Student: The target is a DUF4160 domain-containing protein, or possibly one domain of it: MRVGAYKGYVISVFIRDEHCPPHVHVRGNGWDARFRFSFLDGDVELWDVEPERRQPPMAVLKEIRGAIMQRHYLARARRIWWEYLQTVCLENHSWDWEAREVLPGLLIQPGVYVIARARHDVVGQKTILNLVRAPGFVEIEL

The starting binder is this nanobody: DVQLVESGGGLVQPGGSLRLSCAASESSFRKDAMAWYRQGPGEQRELVAVITSSGNSNYADSVKGRFTISRDNAKNMVYLLMSNLRPEDTAVYYCNRDEGTPWGQGTQVTVSS

This is the structural model for those sequences.
């Protein structure tokens, strides 16, 4: 599913047999790059390039990263990923209530709550967390 | 309204075992993490164990190595196998999932000689 393009490089979310973390594919001339994105913030990171020996200059990859970080590209990537894959990739994570951050693992400690389920609100541009017996649920603006 | 029904409690001697069951009236919780809690006399309810929809689990330190949480998503069941029981495990045991789910009646576990 197409997210957009940058200088002729097509940016897509693959919707079959994809694994966490959330990511997009960028098809270049003889190479494919994966960039991971987040349902927690606007960060985007280069994950890998296949084949490595055909990797374009790092300056090109940094420009593509910047294009993916644009709000409308991220929103489209998150929508496609959520609608087809039905996960925001927060299984086996916990929420620190006071720090307002996601932590890896099923943590049993004061003020930290296991994430019972998580979903993406496409219309509201939010990530919504329901927590194991916390004071309430959590909304994360994107 | 989701109803959670706990069962399997009883009177057992120290060192004994029990298996608690948690049944849900609806299948909507199959994608949720589930937990067991307990409340002893005059105490606050405390988290005992948690299990994700995919089966990963963790435990409170007081029961680690003695209790095992498991689930059967096809039957909408969550279980707590309690082994090597001690008097301090005496409590009403409850299952639950999230902040919006009403508590059930619980099931009494009493460990006494």
């Amino acid at each position: 599913m197409r997210v957009g393009a940058y200088k002729g490089y097509v940016i897509s979310v693959f919707i079959r047999d994809e694994h966490c973390p959330p990511h997009v594919h960028v098809r270049g001339n003889g190479w494919d790059a994966r960039f991971r994105f987040s349902f927690l913030d606007g960060d985007v990171e280069l994950w890998d390039v296949e084949p490595e020996r055909r990797q374009p200059p790092m300056a090109v990859l940094k420009e593509i990263r910047g294009a993916i970080m644009q709000r409308h590209y991220l929103a489209r990537a998150r929508r496609i990923w959520w609608e087809y894959l039905q996960t925001v990739c927060l299984e086996n994570h916990s929420w620190d209530w006071e720090a307002r951050e996601v932590l890896p693992g099923l943590l049993i400690q004061p003020g930290v709550y296991v994430i019972a389920r998580a979903r993406h609100d496409v219309v509201g541009q939010k990530t919504i967390l329901n927590l194991v017996r916390a004071p309430g649920f959590v909304e994360i603006e994107l | 309204d989701v109803q959670l029904v706990e069962s399997g409690g009883g009177l057992v001697q120290p060192g004994g075992s029990l298996r608690l069951s948690c049944a849900a009236s609806e299948s909507s919780f199959r994608k949720d993490a589930m937990a067991w809690y307990r409340q002893g006399p005059g105490e606050q309810r405390e988290l005992v164990a948690v299990i994700t929809s995919s089966g990963n689990s963790n435990y409170a330190d007081s029961v680690k190595g003695r209790f095992t949480i498991s689930r059967d998503n096809a039957k909408n069941m969550v279980y707590l196998l309690m082994s090597n029981l001690r008097p301090e495990d005496t409590a009403v045991y409850y299952c639950n999932r999230d902040e919006g789910t009403p508590w059930g009646q619980g099931t009494q576990v009493t460990v006494s000689s």

Where do they meet?

Tutor: Numbering each chain sequentially, the site includes target strand residues Val114, Ala116, Arg117 and Asn130, and loop residues Asn92, Leu106, Ile108 and Arg133. The binder's CDR1 loop lies by Ala116 and Arg117, CDR2 by Asn92 and Leu106, and CDR3 by Arg117 and the stretch from Asn130 to Phe137. All structures and outcomes here are computed, and none has been measured. Each trial mutates the baseline, the best binder so far.

Student: Is the variant with R97Y, E99I and T101R, in CDR3, predicted to bind more strongly?

Tutor: No, far more weakly, with no reliable pose. Tyr97 removes a positive charge near target Arg117, but Ile99 cannot make the side-chain hydrogen bond that Glu99 offers target Asn130. That loss may contribute, though the mutations cannot be separated.

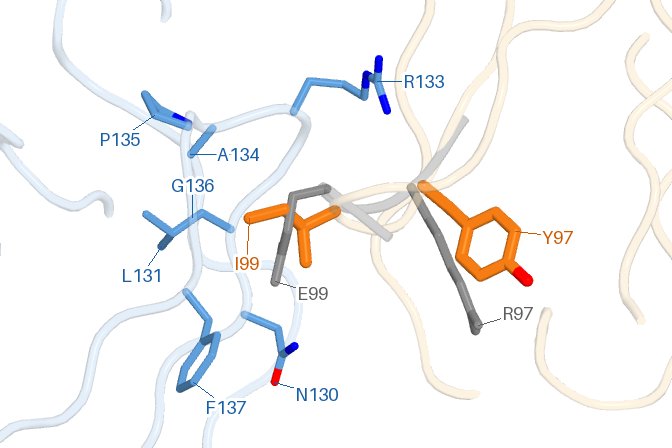
E99I and R97Y near target Asn130 and Arg133, with old side chains gray, new ones orange and target residues blue. In every panel, a dashed line is a polar contact in that particular model; the description keeps to bonds found in a majority of the models.

Student: True or false: K31R in CDR1 with N58V in CDR2 would outperform the baseline.

Tutor: True in the prediction, and both carry forward. Binder position 31 only grazes the target either way. Val58 trades a hydrogen bond to the backbone of target Leu106 for hydrophobic contact with Leu106 and Ile108. The binder's framework also gains contacts with target Val132 and Arg133, while its Glu99 lets go of Asn130, so the source of the gain is uncertain.

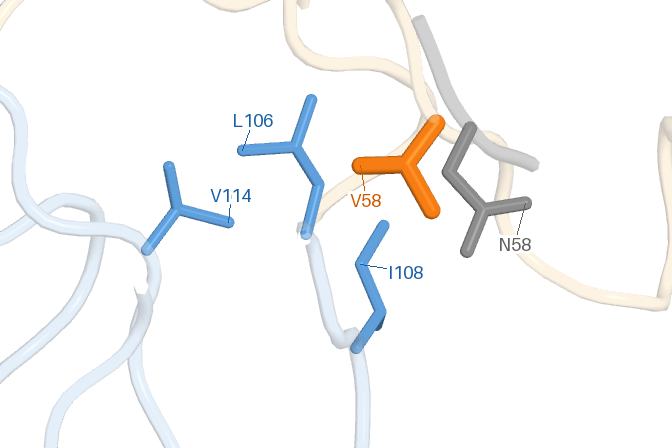
N58V beside target Leu106, Ile108 and Val114.

Student: Do V50L and S57T, in CDR2, lose or gain affinity?

Tutor: They lose a great deal of predicted affinity, and no dependable pose emerges. Binder Ser57 only brushes the target, whereas Val50 rests against target Val114 and Val132. The longer leucine may fit that spot poorly.

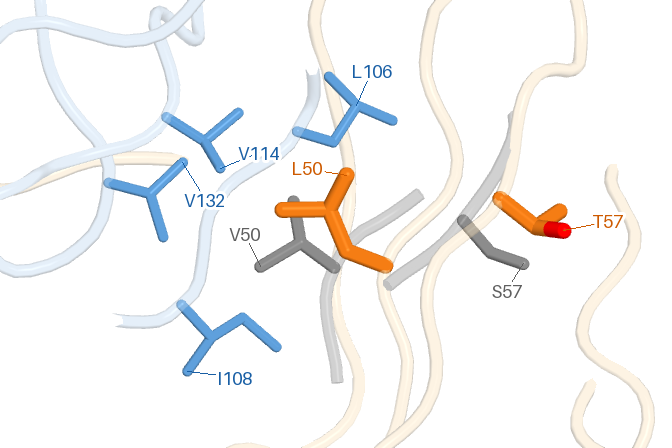
V50L and S57T near target Leu106, Val114 and Val132.

Student: With V50I, T52S and E99R, is the binder stronger or weaker?

Tutor: Much weaker, as modelled, and it shifts. Ile50 meets target Pro104 instead of Val114 and Val132, Ser52 loses threonine's contact with target Leu106, and Arg99 hydrogen-bonds to target Arg36. These new contacts apparently cannot replace the original ones.

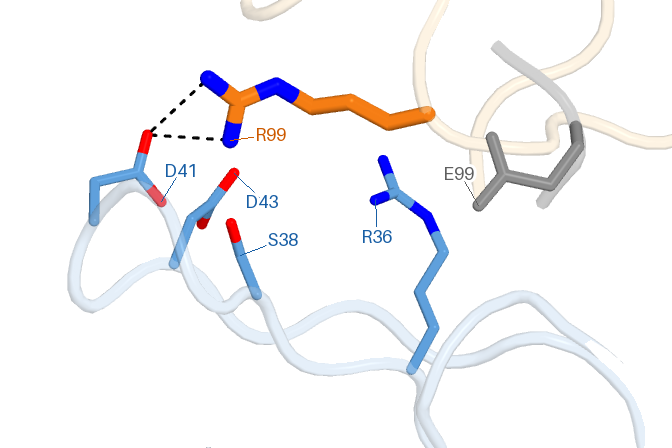
E99R near target Arg36, Asp41 and Asp43, with the old binder laid onto the new pose.

Student: Could R30S, T52S and the reversion V58N give a tighter hold?

Tutor: Yes, a tighter predicted hold, and this becomes the baseline. Binder position 30 makes no lasting contact before or after. Ser52 stays against target Leu106 and adds a hydrogen bond to target Asn92, as does binder Ser54. Asn58 recovers its bond to the Leu106 backbone while still touching Leu106 and Ile108. The added polar pairing plausibly outweighs the loss of the recently gained framework contacts.

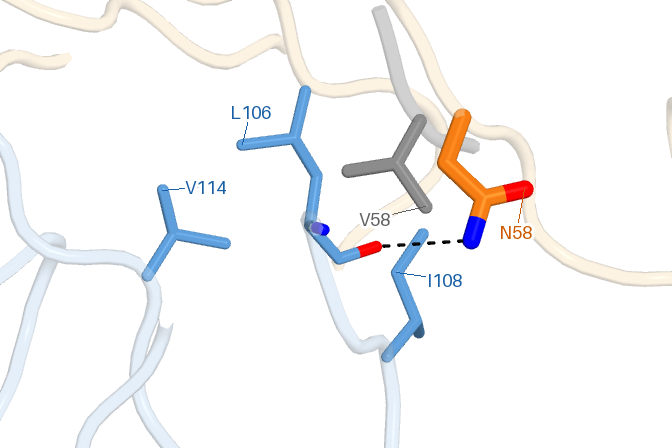
V58N beside target Leu106, Ile108 and Val114.

Student: True or false: with D32G and S57P, the binder no longer binds as well.

Tutor: True, it is expected to bind less well, and in a different pose. Binder Asp32 in CDR1 forms a salt bridge with target Arg117, which glycine cannot do. Proline, replacing a serine that hardly touches the target, may also constrain CDR2.

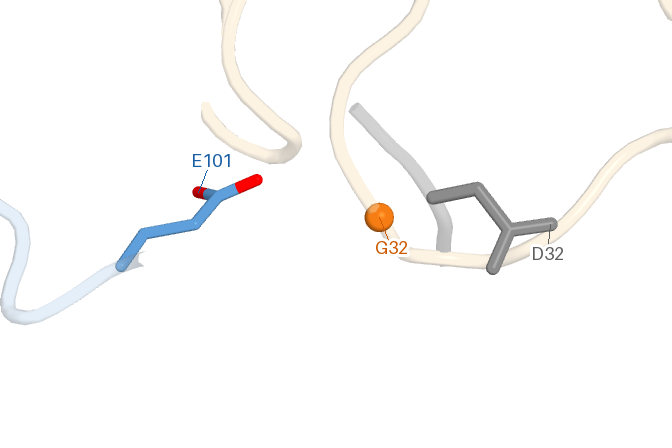
D32G near target Glu101, with the old binder laid onto the new pose.

Student: Is the D32E, A33T and Y59F variant predicted to bind more strongly?

Tutor: No, it appears comparable, so the baseline stays. Glu32 touches target Arg117 without the salt bridge. Thr33 keeps alanine's backbone hydrogen bond and packing with target Ala116, and Phe59, like tyrosine, only skims target Ile108. Renewed framework contacts with target Val132 and Arg133 may offset the lost bridge.

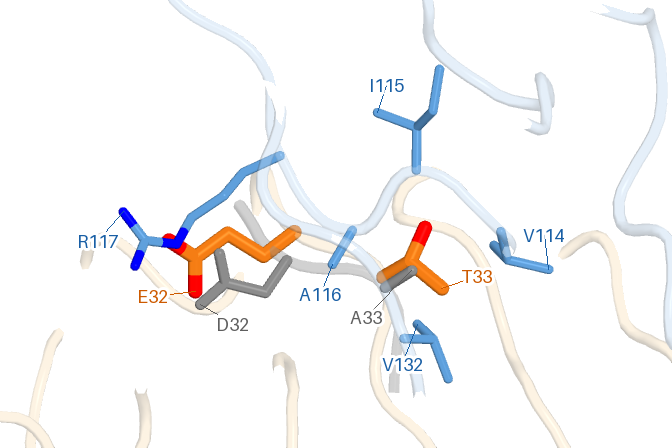
A33T and D32E beside target Ala116 and Arg117.

Student: True or false: A33G, S54N and S57R would outperform the baseline.

Tutor: False, they are predicted to fall far short. Gly33 keeps the backbone bond to target Ala116 but has no methyl group to rest against it. Asn54 loses serine's bond to target Asn92, and position 57 remains peripheral. Either loss could matter.

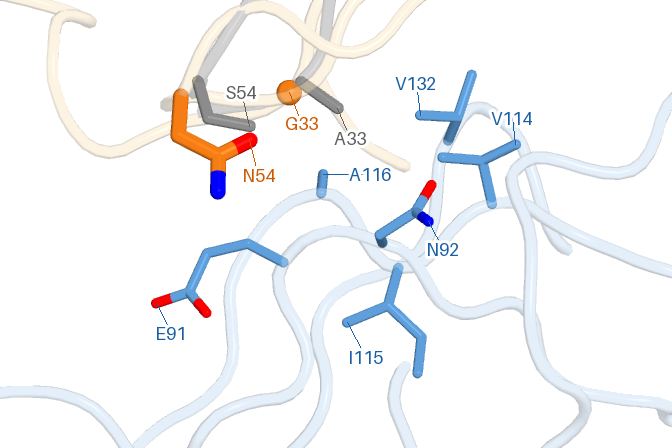
A33G and S54N near target Ala116, Glu91 and Asn92.

Student: Does affinity fall or rise with V50I, S52Y and E99D?

Tutor: It falls sharply in the prediction, leaving no trustworthy pose. In the baseline, Val50 touches target Ile108 and Val114, Ser52 bonds to target Asn92, and Glu99 bonds to target Asn130 and Leu131. Extra bulk in CDR2 could disturb the fit, and aspartate's share is unknown.

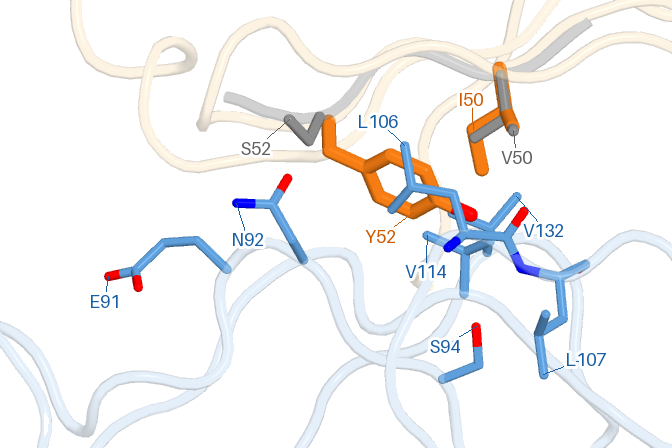
S52Y and V50I near target Asn92, Leu106 and Val114, with the variant laid onto the earlier pose.

Student: Do A35F and V50A make a stronger binder or a weaker one?

Tutor: A far weaker one by computation, with no settled pose. Phe35 puts a ring where the binder's alanine just reaches target Val132, and Ala50 trims the side chain touching target Ile108 and Val114. Crowding and lost packing are both plausible.

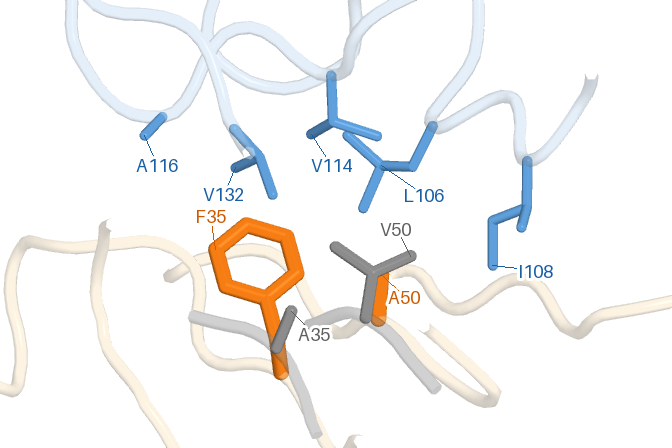
V50A and A35F near target Ile108, Val114 and Val132.

Student: Could A35V, S54R and E99V tighten the hold?

Tutor: No, the modelled hold is much looser. Val35 gains packing against target Val132, and Arg54 swaps the bond to target Asn92 for a salt bridge with target Glu91. But Val99 loses all of glutamate's steady contacts, and binder Asp98 loses its bridge to target Arg117. The gains seem too small to pay for a loosened CDR3.

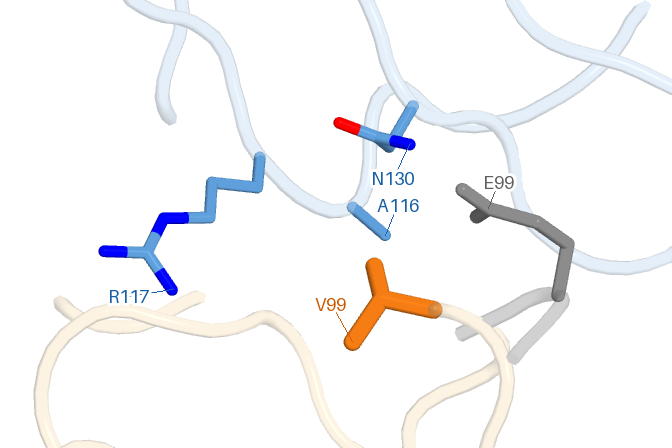
E99V near target Arg117 and Asn130, with the old binder laid onto the new pose.

Student: True or false: with R31N, S52N and E99D, it no longer binds as well.

Tutor: True, predicted binding is weaker. Position 31 stays marginal. Asn52 bonds to the backbone of target Glu91 instead of to Asn92, and binder Ser54 loses its Asn92 bond too. Asp99 makes no steady contact here, and the bridge from binder Asp98 to target Arg117 breaks. With both loops disturbed, no single mutation can be blamed.

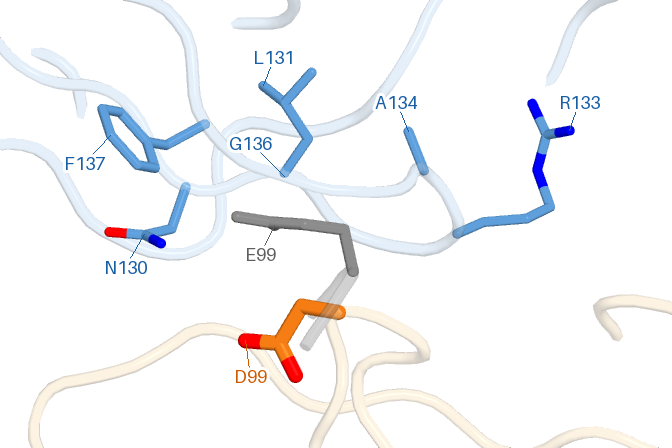
E99D near target Asn130, Leu131 and Phe137.

Student: Is the D32P and A33V variant predicted to bind more strongly?

Tutor: No, much more weakly, and its placement is uncertain. Pro32 removes the charge paired with target Arg117 and may distort the backbone that meets target Ala116. Valine resembles the tolerated Thr33 in shape, so proline is the likelier culprit.

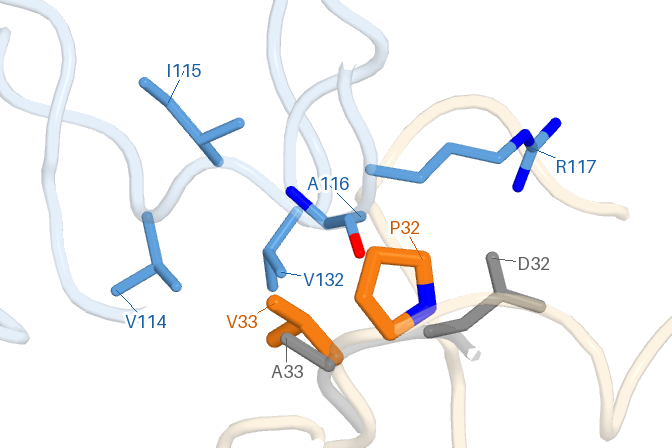
A33V and D32P near target Ala116 and Arg117, with the variant laid onto the earlier pose.

Student: True or false: A33H with V50K would outperform the baseline.

Tutor: False, it would do far worse in the model, finding no convincing pose. His33 brings a ring where alanine sits against target Ala116, and Lys50 brings a charge to hydrophobic target Ile108 and Val114. Both look like poor matches.

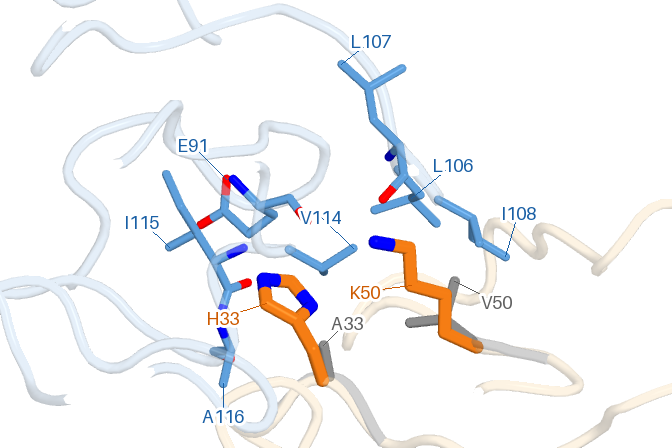
A33H and V50K near target Ile108, Val114 and Ala116, with the variant laid onto the earlier pose.

Student: Do S52H and R97F lose or gain affinity?

Tutor: They lose heavily, as computed. His52 turns to target Glu91, and binder positions 52, 54 and 56 all lose their hydrogen bonds to target Asn92, which may explain the drop. Phe97 removes the like charge near target Arg117 but makes only glancing contacts.

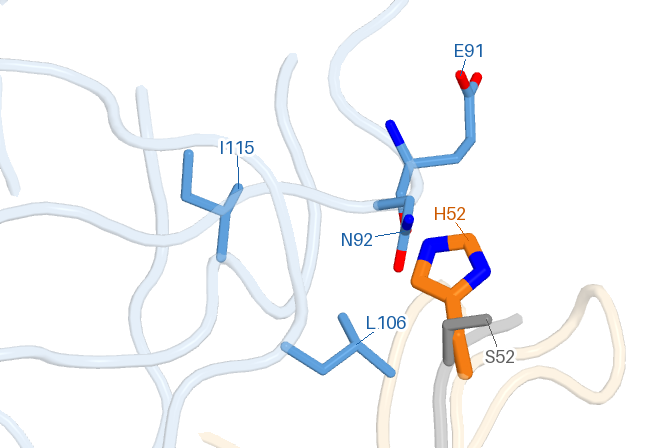
S52H beside target Glu91, Asn92 and Leu106.

Student: With V50F and T101I, is the binder stronger or weaker?

Tutor: It is predicted to be much weaker, without a reliable pose. Binder Thr101 only brushes target Arg133 in the baseline, so suspicion falls on Phe50, whose ring may not fit against target Ile108 and Val114.

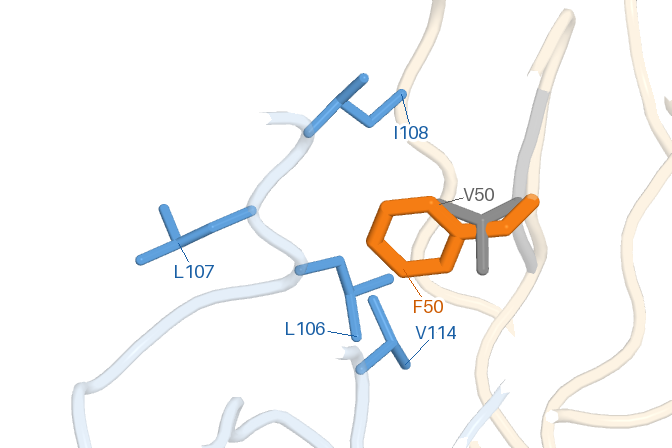
V50F near target Ile108 and Val114, with the variant laid onto the earlier pose.

Student: Could R31T, N58Y and R97W give a tighter hold?

Tutor: No, the expected hold is far looser, with no credible pose to explain why. Thr31 replaces a lightly engaged arginine, Tyr58 replaces the amide bonded to target Leu106, and Trp97 adds bulk near target Arg117. Either ring might crowd the interface.

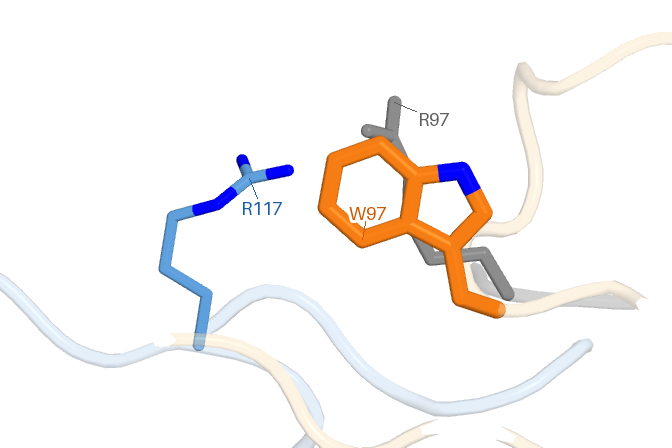
R97W beside target Arg117.

Student: True or false: with N96A and E99D, in CDR3, it no longer binds as well.

Tutor: False, it is predicted to bind better, and both mutations are kept. Ala96 rests against target Arg133, which asparagine only grazes. Asp99 keeps glutamate's bonds to target Asn130 and Leu131 and its packing on Gly136 and Phe137, and adds a bond to the Phe137 backbone. The shorter acid may let the loop sit closer, but E99D also appears in weaker variants, so its company seems to matter.

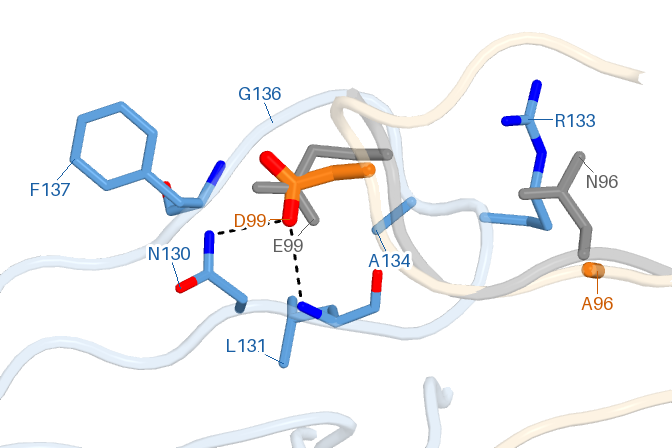
E99D and N96A near target Asn130, Arg133 and Phe137.

Student: Which design is best overall?

Tutor: That one, with R30S, K31R, T52S, N96A and E99D relative to the start. It is predicted to bind far better than the starting nanobody, with a confidently modelled interface: DVQLVESGGGLVQPGGSLRLSCAASESSFSRDAMAWYRQGPGEQRELVAVISSSGNSNYADSVKGRFTISRDNAKNMVYLLMSNLRPEDTAVYYCARDDGTPWGQGTQVTVSS

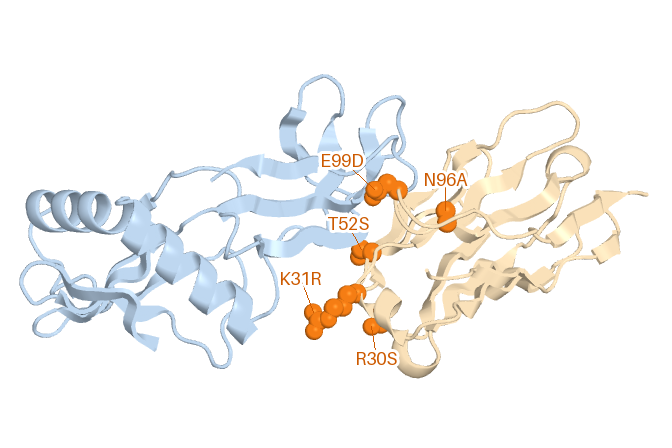
The final complex, target pale blue and binder pale orange, with side chains that differ from the start as orange spheres.

Student: What does this target want from a binder?

Tutor: Since mutations come in groups, each preference is an inference. In CDR1, the predictions favor an acid at 32 facing target Arg117 and a small side chain at 33 against target Ala116. In CDR2, they favor Val50 on target Ile108 and Val114, small polar Ser52, Ser54 and Asn56 around target Asn92, and Asn58 along target Leu106. In CDR3, they favor a compact Ala96 by target Arg133, Asp98 paired with target Arg117, and an acid at 99 reaching target Asn130.

They disfavor replacing the binder's Val50, putting glycine or proline at 32, enlarging 52 or 54, and removing the acid at 99. Every variant with an aromatic at 97 also fares badly, even though the binder's Arg97 sits near a like charge.